A helical minibinder against an acidic site on a DUF6892 protein

A tryptophan set in a loop rich in aspartate and glutamate is the most distinctive residue of this site. The target is a DUF6892 domain-containing protein from Pseudonocardiaceae, possibly one domain of it, and the binder is a minibinder of 80 residues. All structures and effects described here are computed predictions for the interface, not measurements.

Target sequence: MSQPIPFTDTNFKLAVVQELMYNQDLLPEFDLREYAAQQGFTYDAGSVEAVPEALAYFEALEVPVELADKITEIEMDGGNEIYLEIAPNWDGEDGLFDVDEFADLRHFPNLKSMTLLYTGNEEALETLRARGIEADWL

Starting binder sequence: SMKREQVLYLISQLKNNPGVTRKQLRKQFAKYVAENPDLEEWISVINELAEEFADDPDVAKLLQILLGHAKKMARRERAQ

Predicted complex (target, then binder):
Amino acid sequence: MSQPIPFTDTNFKLAVVQELMYNQDLLPEFDLREYAAQQGFTYDAGSVEAVPEALAYFEALEVPVELADKITEIEMDGGNEIYLEIAPNWDGEDGLFDVDEFADLRHFPNLKSMTLLYTGNEEALETLRARGIEADWL
Amino acid sequence: SMKREQVLYLISQLKNNPGVTRKQLRKQFAKYVAENPDLEEWISVINELAEEFADDPDVAKLLQILLGHAKKMARRERAQ
């Protein structure tokens, strides 16, 4: 088995997994309803907060290092499926999925653009742009 | 309304265009929002359509994606 990408930031990992799993279909898709039925737990389908079992699934998910080169863009859109699978009725009013740390960029040599969930931290955009990445708030 | 017609168009693409992806439809919606940025009206239209299409799980998922985009854009506007 190839080595997993060693992520240091969970929310950065979630944005990467959105691109690989839901946009490029390179990982088997996670569906919270199906997962809950398989594992035998219940959850609040109206939850604005993270369903712990869904968050734990993505925290444990190993992303093979071979997939790193497939990432050319990361888009942190409020409608990303991964956010809605974790927090089924997430309303965007909190910073649940915000990303302010970019050490994990080192794993993605082909990344050209990032769109971030708004936090007001303009140094985040400066950091990305200094590395040659087109960066904006969503 | 024009916003309702634009969301109905995206729904029709989901149902009738087998090559279209959810990402493509979300990006098209983002363009509609940029052209007419009344986010409260977008959210109202999406909620109305979510009730009308409540029994179609694929359409319901699309509408939740569009709603998530609109809600987060609305939060960004309030924070600025």

The target's Trp90 is followed by Asp91, Glu93 and Asp94, with further acids at Glu75, Asp77, Glu81 and Glu85. The binder meets this surface with its second and fourth helices, both rich in lysine and arginine. Each candidate makes replacements in the parent, the best binder so far, and is compared with it.

Serine in place of Lys72, within the binder's fourth helix, is predicted to favor binding. The lysine lies against the target's Gly78, Gly92 and Leu117 and hydrogen-bonds to the backbone of Gly92 and Asp94. Serine bonds only to the backbone of Gly78, while the binder's Arg75 gains a salt bridge with the target's Asp98 and a bond to the Tyr118 backbone. The smaller side chain may leave room for the arginine to settle. This candidate becomes the parent.

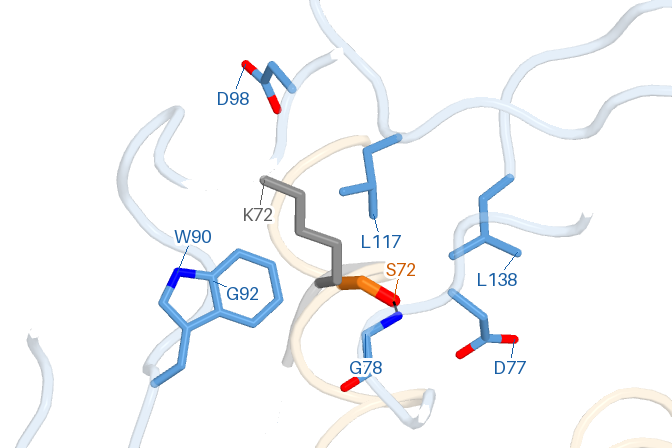
Serine in place of Lys72 near the target's Gly78, Gly92 and Asp98, with the old side chain gray, the new one orange and target residues blue. These views use one predicted model apiece and draw its polar contacts as dashes; the text goes by what most predictions agree on, which may be fewer bonds.

With valine in place of Lys27 and leucine in place of Ile65, no effect on affinity is expected. Valine gives up a salt bridge with the target's Glu75, while leucine keeps the contacts with Gly79 and Glu81 and adds Leu84. The changes may offset each other, or both may matter little. The parent stays.

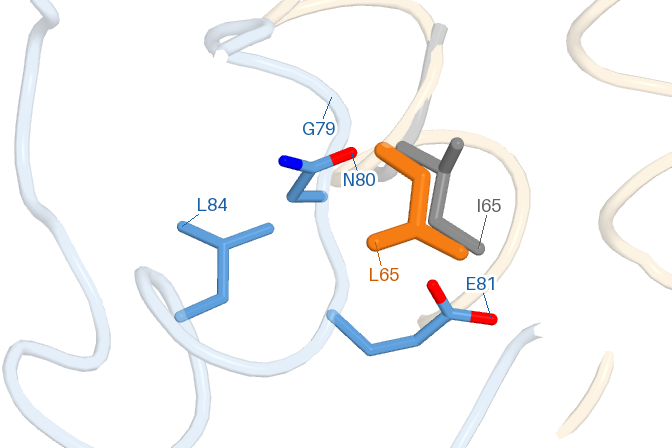
Leucine in place of Ile65, with the target's Gly79, Glu81 and Leu84.

Histidine in place of Ala79, when put into the parent, leaves predicted binding where it was. Both side chains rest against the target's Tyr118, and the larger ring finds no new partner.

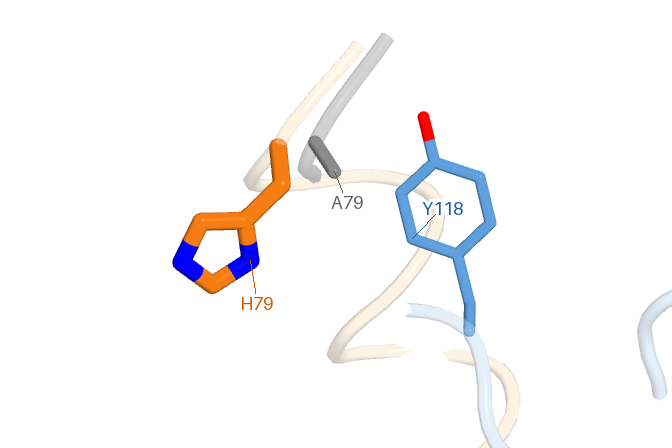
Histidine in place of Ala79, beside the target's Tyr118.

Asparagine in place of His69 compromises predicted affinity. Like histidine, it touches and hydrogen-bonds to the target's Asp77, so its own contacts do not explain the loss. The binder's Arg26, however, moves from the target's Glu75 and Gly79 toward Asn80 and Glu81. A similar shift accompanies the neutral valine and leucine pair, so the histidine ring may simply fit better here. His69 is kept.

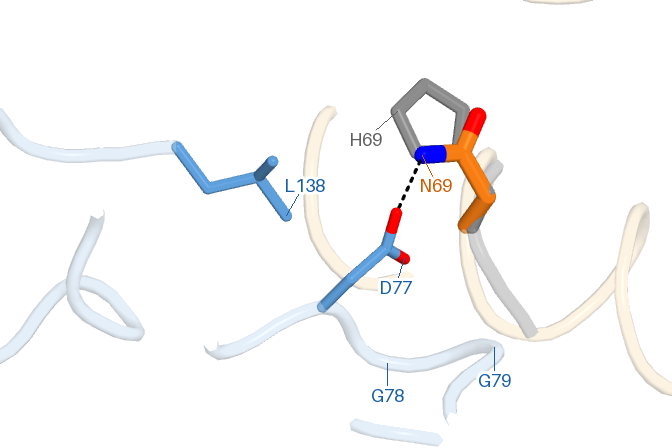
Asparagine in place of His69, with the target's Asp77, Gly78 and Gly79.

Arginine in place of Lys71 has a neutral influence on modelled binding. It keeps the contact with the target's Asp91 and adds hydrogen bonds to Asn89 and the Trp90 backbone. Such bonds may do little more than replace those made with water, and the replacement is not carried forward.

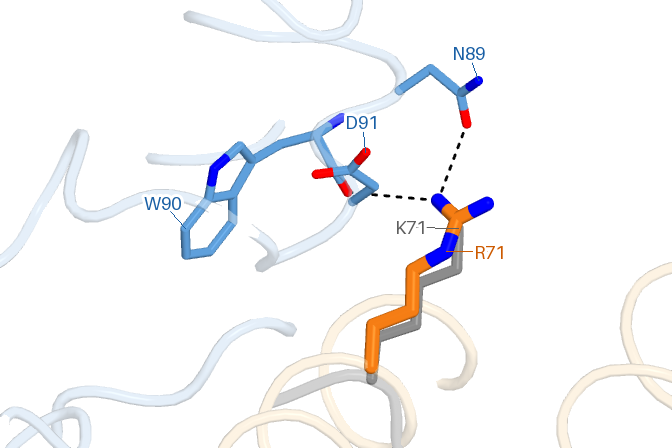
Arginine in place of Lys71, with the target's Asn89, Trp90 and Asp91.

For valine in place of Arg76, the expected effect on affinity is none. Arginine lies along the target's Tyr118 and Trp137 and bonds to the backbone of Leu138, whereas valine reaches only Tyr118. The longer reach and the charge both appear dispensable.

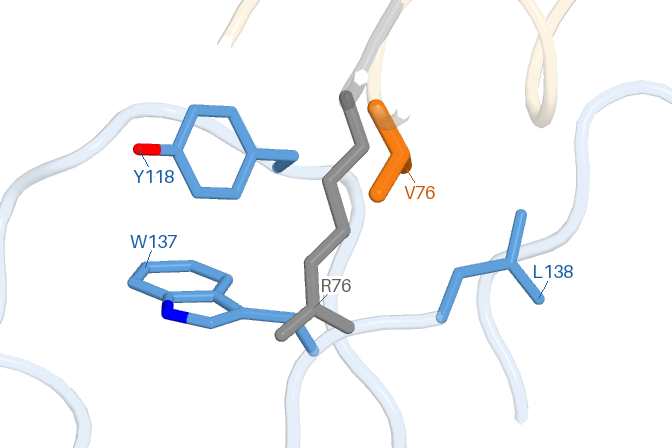
Valine in place of Arg76, with the target's Tyr118, Trp137 and Leu138.

Glutamine in place of Arg22 and glutamate in place of Lys61 together shift predicted binding unfavorably. Arg22 forms salt bridges with the target's Glu29 and Glu81, whereas glutamine makes no lasting contact. At position 61, a salt bridge with the target's Glu85 gives way to neighboring negative charges. Lost attraction and added repulsion are plausible causes, though neither replacement is tested alone. The pair is dropped.

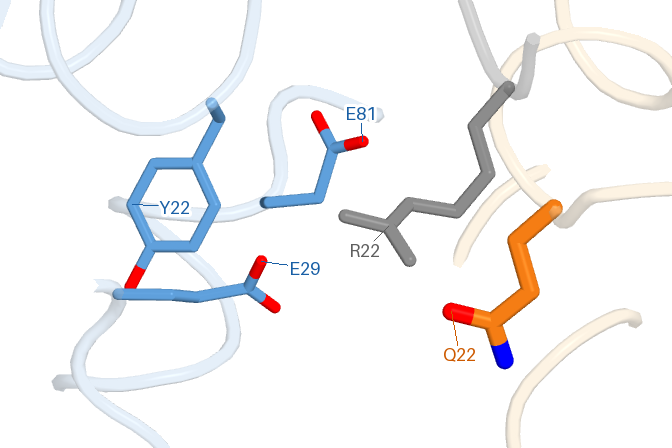
Glutamine in place of Arg22, with the target's Tyr22, Glu29 and Glu81.

Tyrosine in place of Lys23, combined with glutamine in place of Lys71, boosts predicted affinity. Tyrosine stays against the target's Asn23 but surrenders salt bridges with Glu19 and Glu73. Glutamine extends its position's contact from the target's Asp91 to Gly92 and Glu93, hydrogen-bonding to the latter. Elsewhere, the binder's Lys61 gains a salt bridge with Asp31, and its Ile65 reaches Leu84. A closer fit may outweigh the lost charges, but the credit cannot be divided. This candidate becomes the parent.

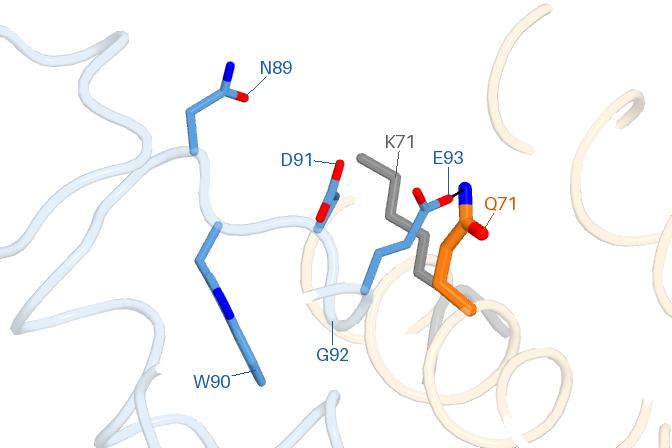
Glutamine in place of Lys71, with the target's Asp91, Gly92 and Glu93.

Glutamine in place of Ala30 and alanine in place of Glu41 have a neutral joint influence on computed binding. The glutamine adds hydrogen bonds to the target's Glu75 and Asp77, while position 41 stays out of contact. Those acids already pair with the binder's Arg26, which may leave little to gain.

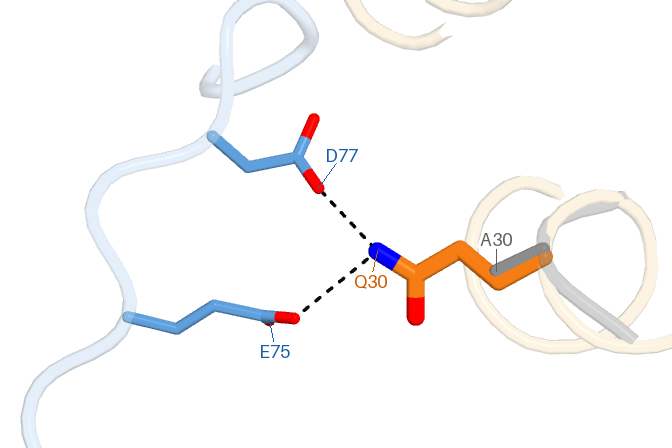
Glutamine in place of Ala30, with the target's Glu75 and Asp77.

When glutamine in place of Ala30 is paired with arginine in place of Gln64, no change in affinity is expected. Gln30 makes the same bonds as before. Arg64 keeps its predecessor's contacts with the target's Leu84 and the Trp90 backbone, and adds Asn89 and the Pro88 backbone. The binder's Arg26 loses its salt bridge with Asp77, so gains and losses may cancel.

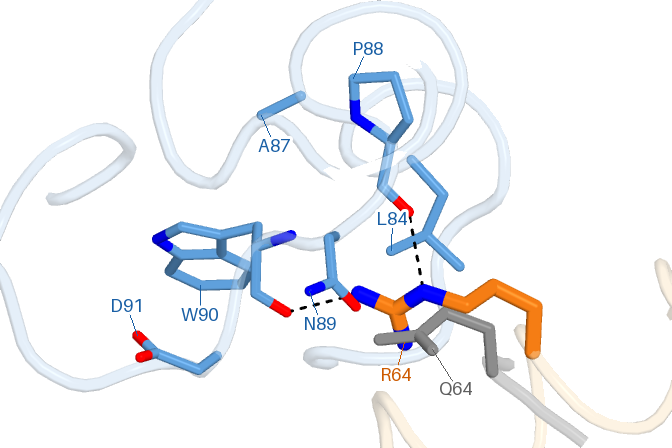
Arginine in place of Gln64, with the target's Leu84, Pro88, Asn89 and Trp90.

Leucine in place of Pro57 and leucine in place of Arg76 leave the parent's predicted binding where it was. Leu57 leans on the target's Arg33, which proline only grazes. Leu76 covers Tyr118 and Trp137 as arginine does, again suggesting that these aromatic rings need no charged partner.

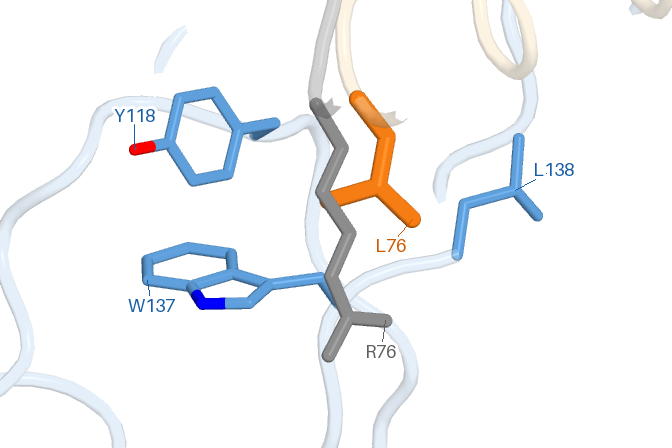
Leucine in place of Arg76, with the target's Tyr118, Trp137 and Leu138.

Histidine in place of Ala79, now in the parent carrying Tyr23 and Gln71, spares predicted affinity. The contact with the target's Tyr118 remains and a backbone hydrogen bond to it appears, but the binder's Gln64 slips away from Leu84 and Trp90. Alanine is retained.

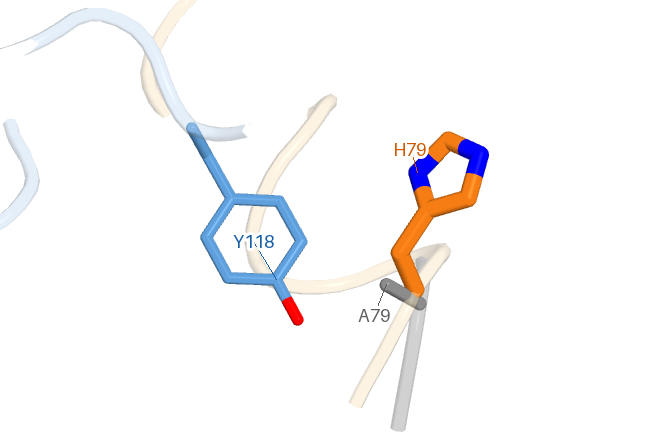
Histidine in place of Ala79, against the target's Tyr118.

Phenylalanine in place of Met73 and histidine in place of Arg78, both within the fourth helix, are predicted to disfavor binding. Phenylalanine touches the target's Leu138 as methionine does, while histidine abandons the salt bridge with Glu93. That lost pairing is a likely cause, although the rigid phenyl ring could also fit poorly. Neither replacement is kept.

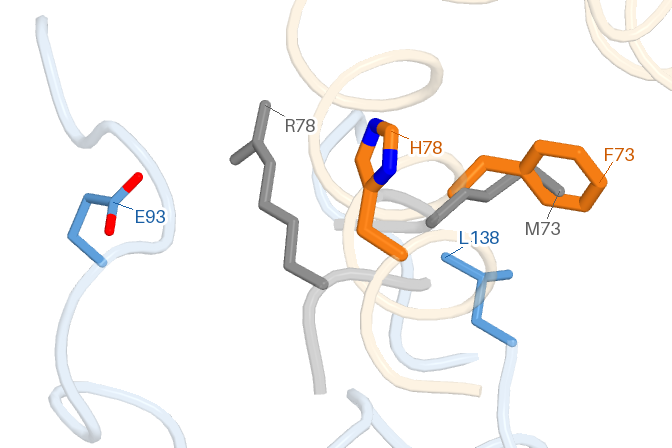
Phenylalanine in place of Met73 and histidine in place of Arg78, with the target's Leu138 and Glu93.

Leucine in place of Pro57 is expected to have no effect on affinity by itself. Here leucine, like proline, only brushes the target's Arg33, suggesting a position at the margin of the site.

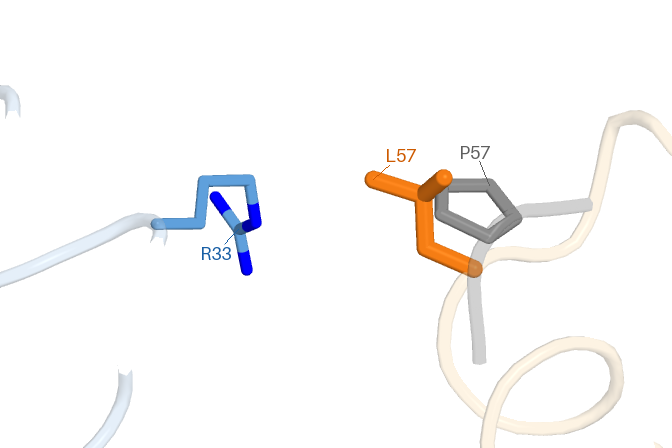
Leucine in place of Pro57, near the target's Arg33.

Glutamine in place of Leu67 leaves modelled binding unchanged. Leucine makes only glancing contact with the target's Asp91 and glutamine makes none that persists, so little seems to be at stake.

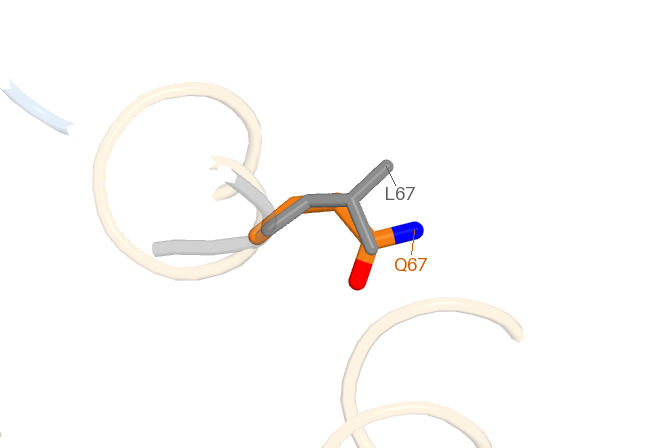
Glutamine in place of Leu67, with no target residue close enough to be drawn.

Arginine in place of Lys27, with histidine in place of Arg75, spares predicted affinity. Arg27 fails to hold the salt bridge with the target's Glu75. His75 hydrogen-bonds to Glu93 but gives up Asp98 and the backbone of Asp94 and Tyr118, while the binder's Lys61 gains a salt bridge with Glu81. The contacts do not readily explain this tolerance, which cautions against crediting the serine's benefit to Arg75 alone. The parent stays.

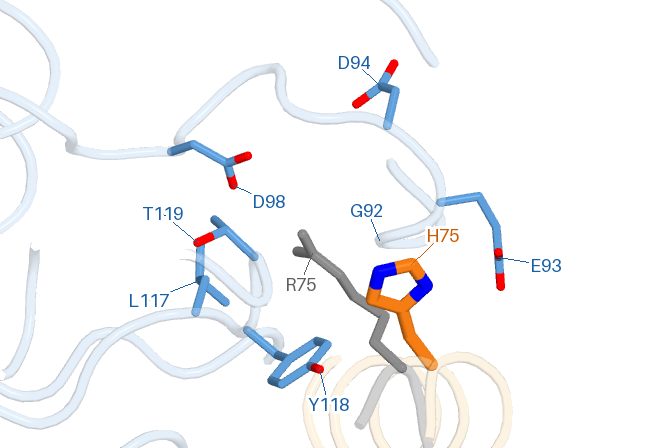
Histidine in place of Arg75, with the target's Glu93, Asp94, Asp98 and Tyr118.

The best design overall carries Tyr23, Gln71 and Ser72. It is predicted to bind far better than the starting binder, and its interface is modelled with confidence.

Final binder sequence: SMKREQVLYLISQLKNNPGVTRYQLRKQFAKYVAENPDLEEWISVINELAEEFADDPDVAKLLQILLGHAQSMARRERAQ

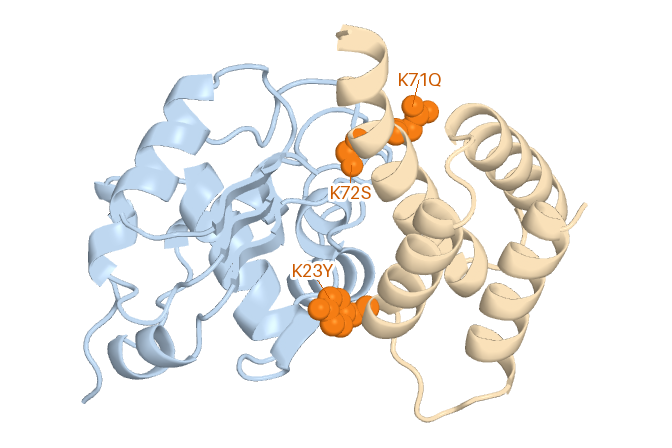
The final complex, with the target pale blue, the binder pale orange and the side chains that differ from the start as orange spheres.

The predictions favor a binder that meets the target's acids with well-placed positive charges: Arg22 at Glu29 and Glu81, Arg26 at Glu75 and Asp77, Lys61 at Asp31 and Glu85, and Arg78 at Glu93. The evidence for binder positions 22, 61 and 78 comes from paired replacements, and position 26 is never varied. Near the target's Asp77 and Gly78, the predictions prefer histidine to asparagine at position 69 and a small serine to lysine at position 72. Tyrosine at 23 and glutamine at 71 are favored as a pair.

Binder positions 65 and 76 supply surface contact and accept aliphatic side chains, while 27, 57, 67, 75 and 79 tolerate the replacements tried. Extra hydrogen bonds from positions 30 and 64 bring no predicted gain. The changes to avoid are an acid facing the target's Glu85 along with loss of the binder's Arg22, and phenylalanine at 73 along with loss of its Arg78.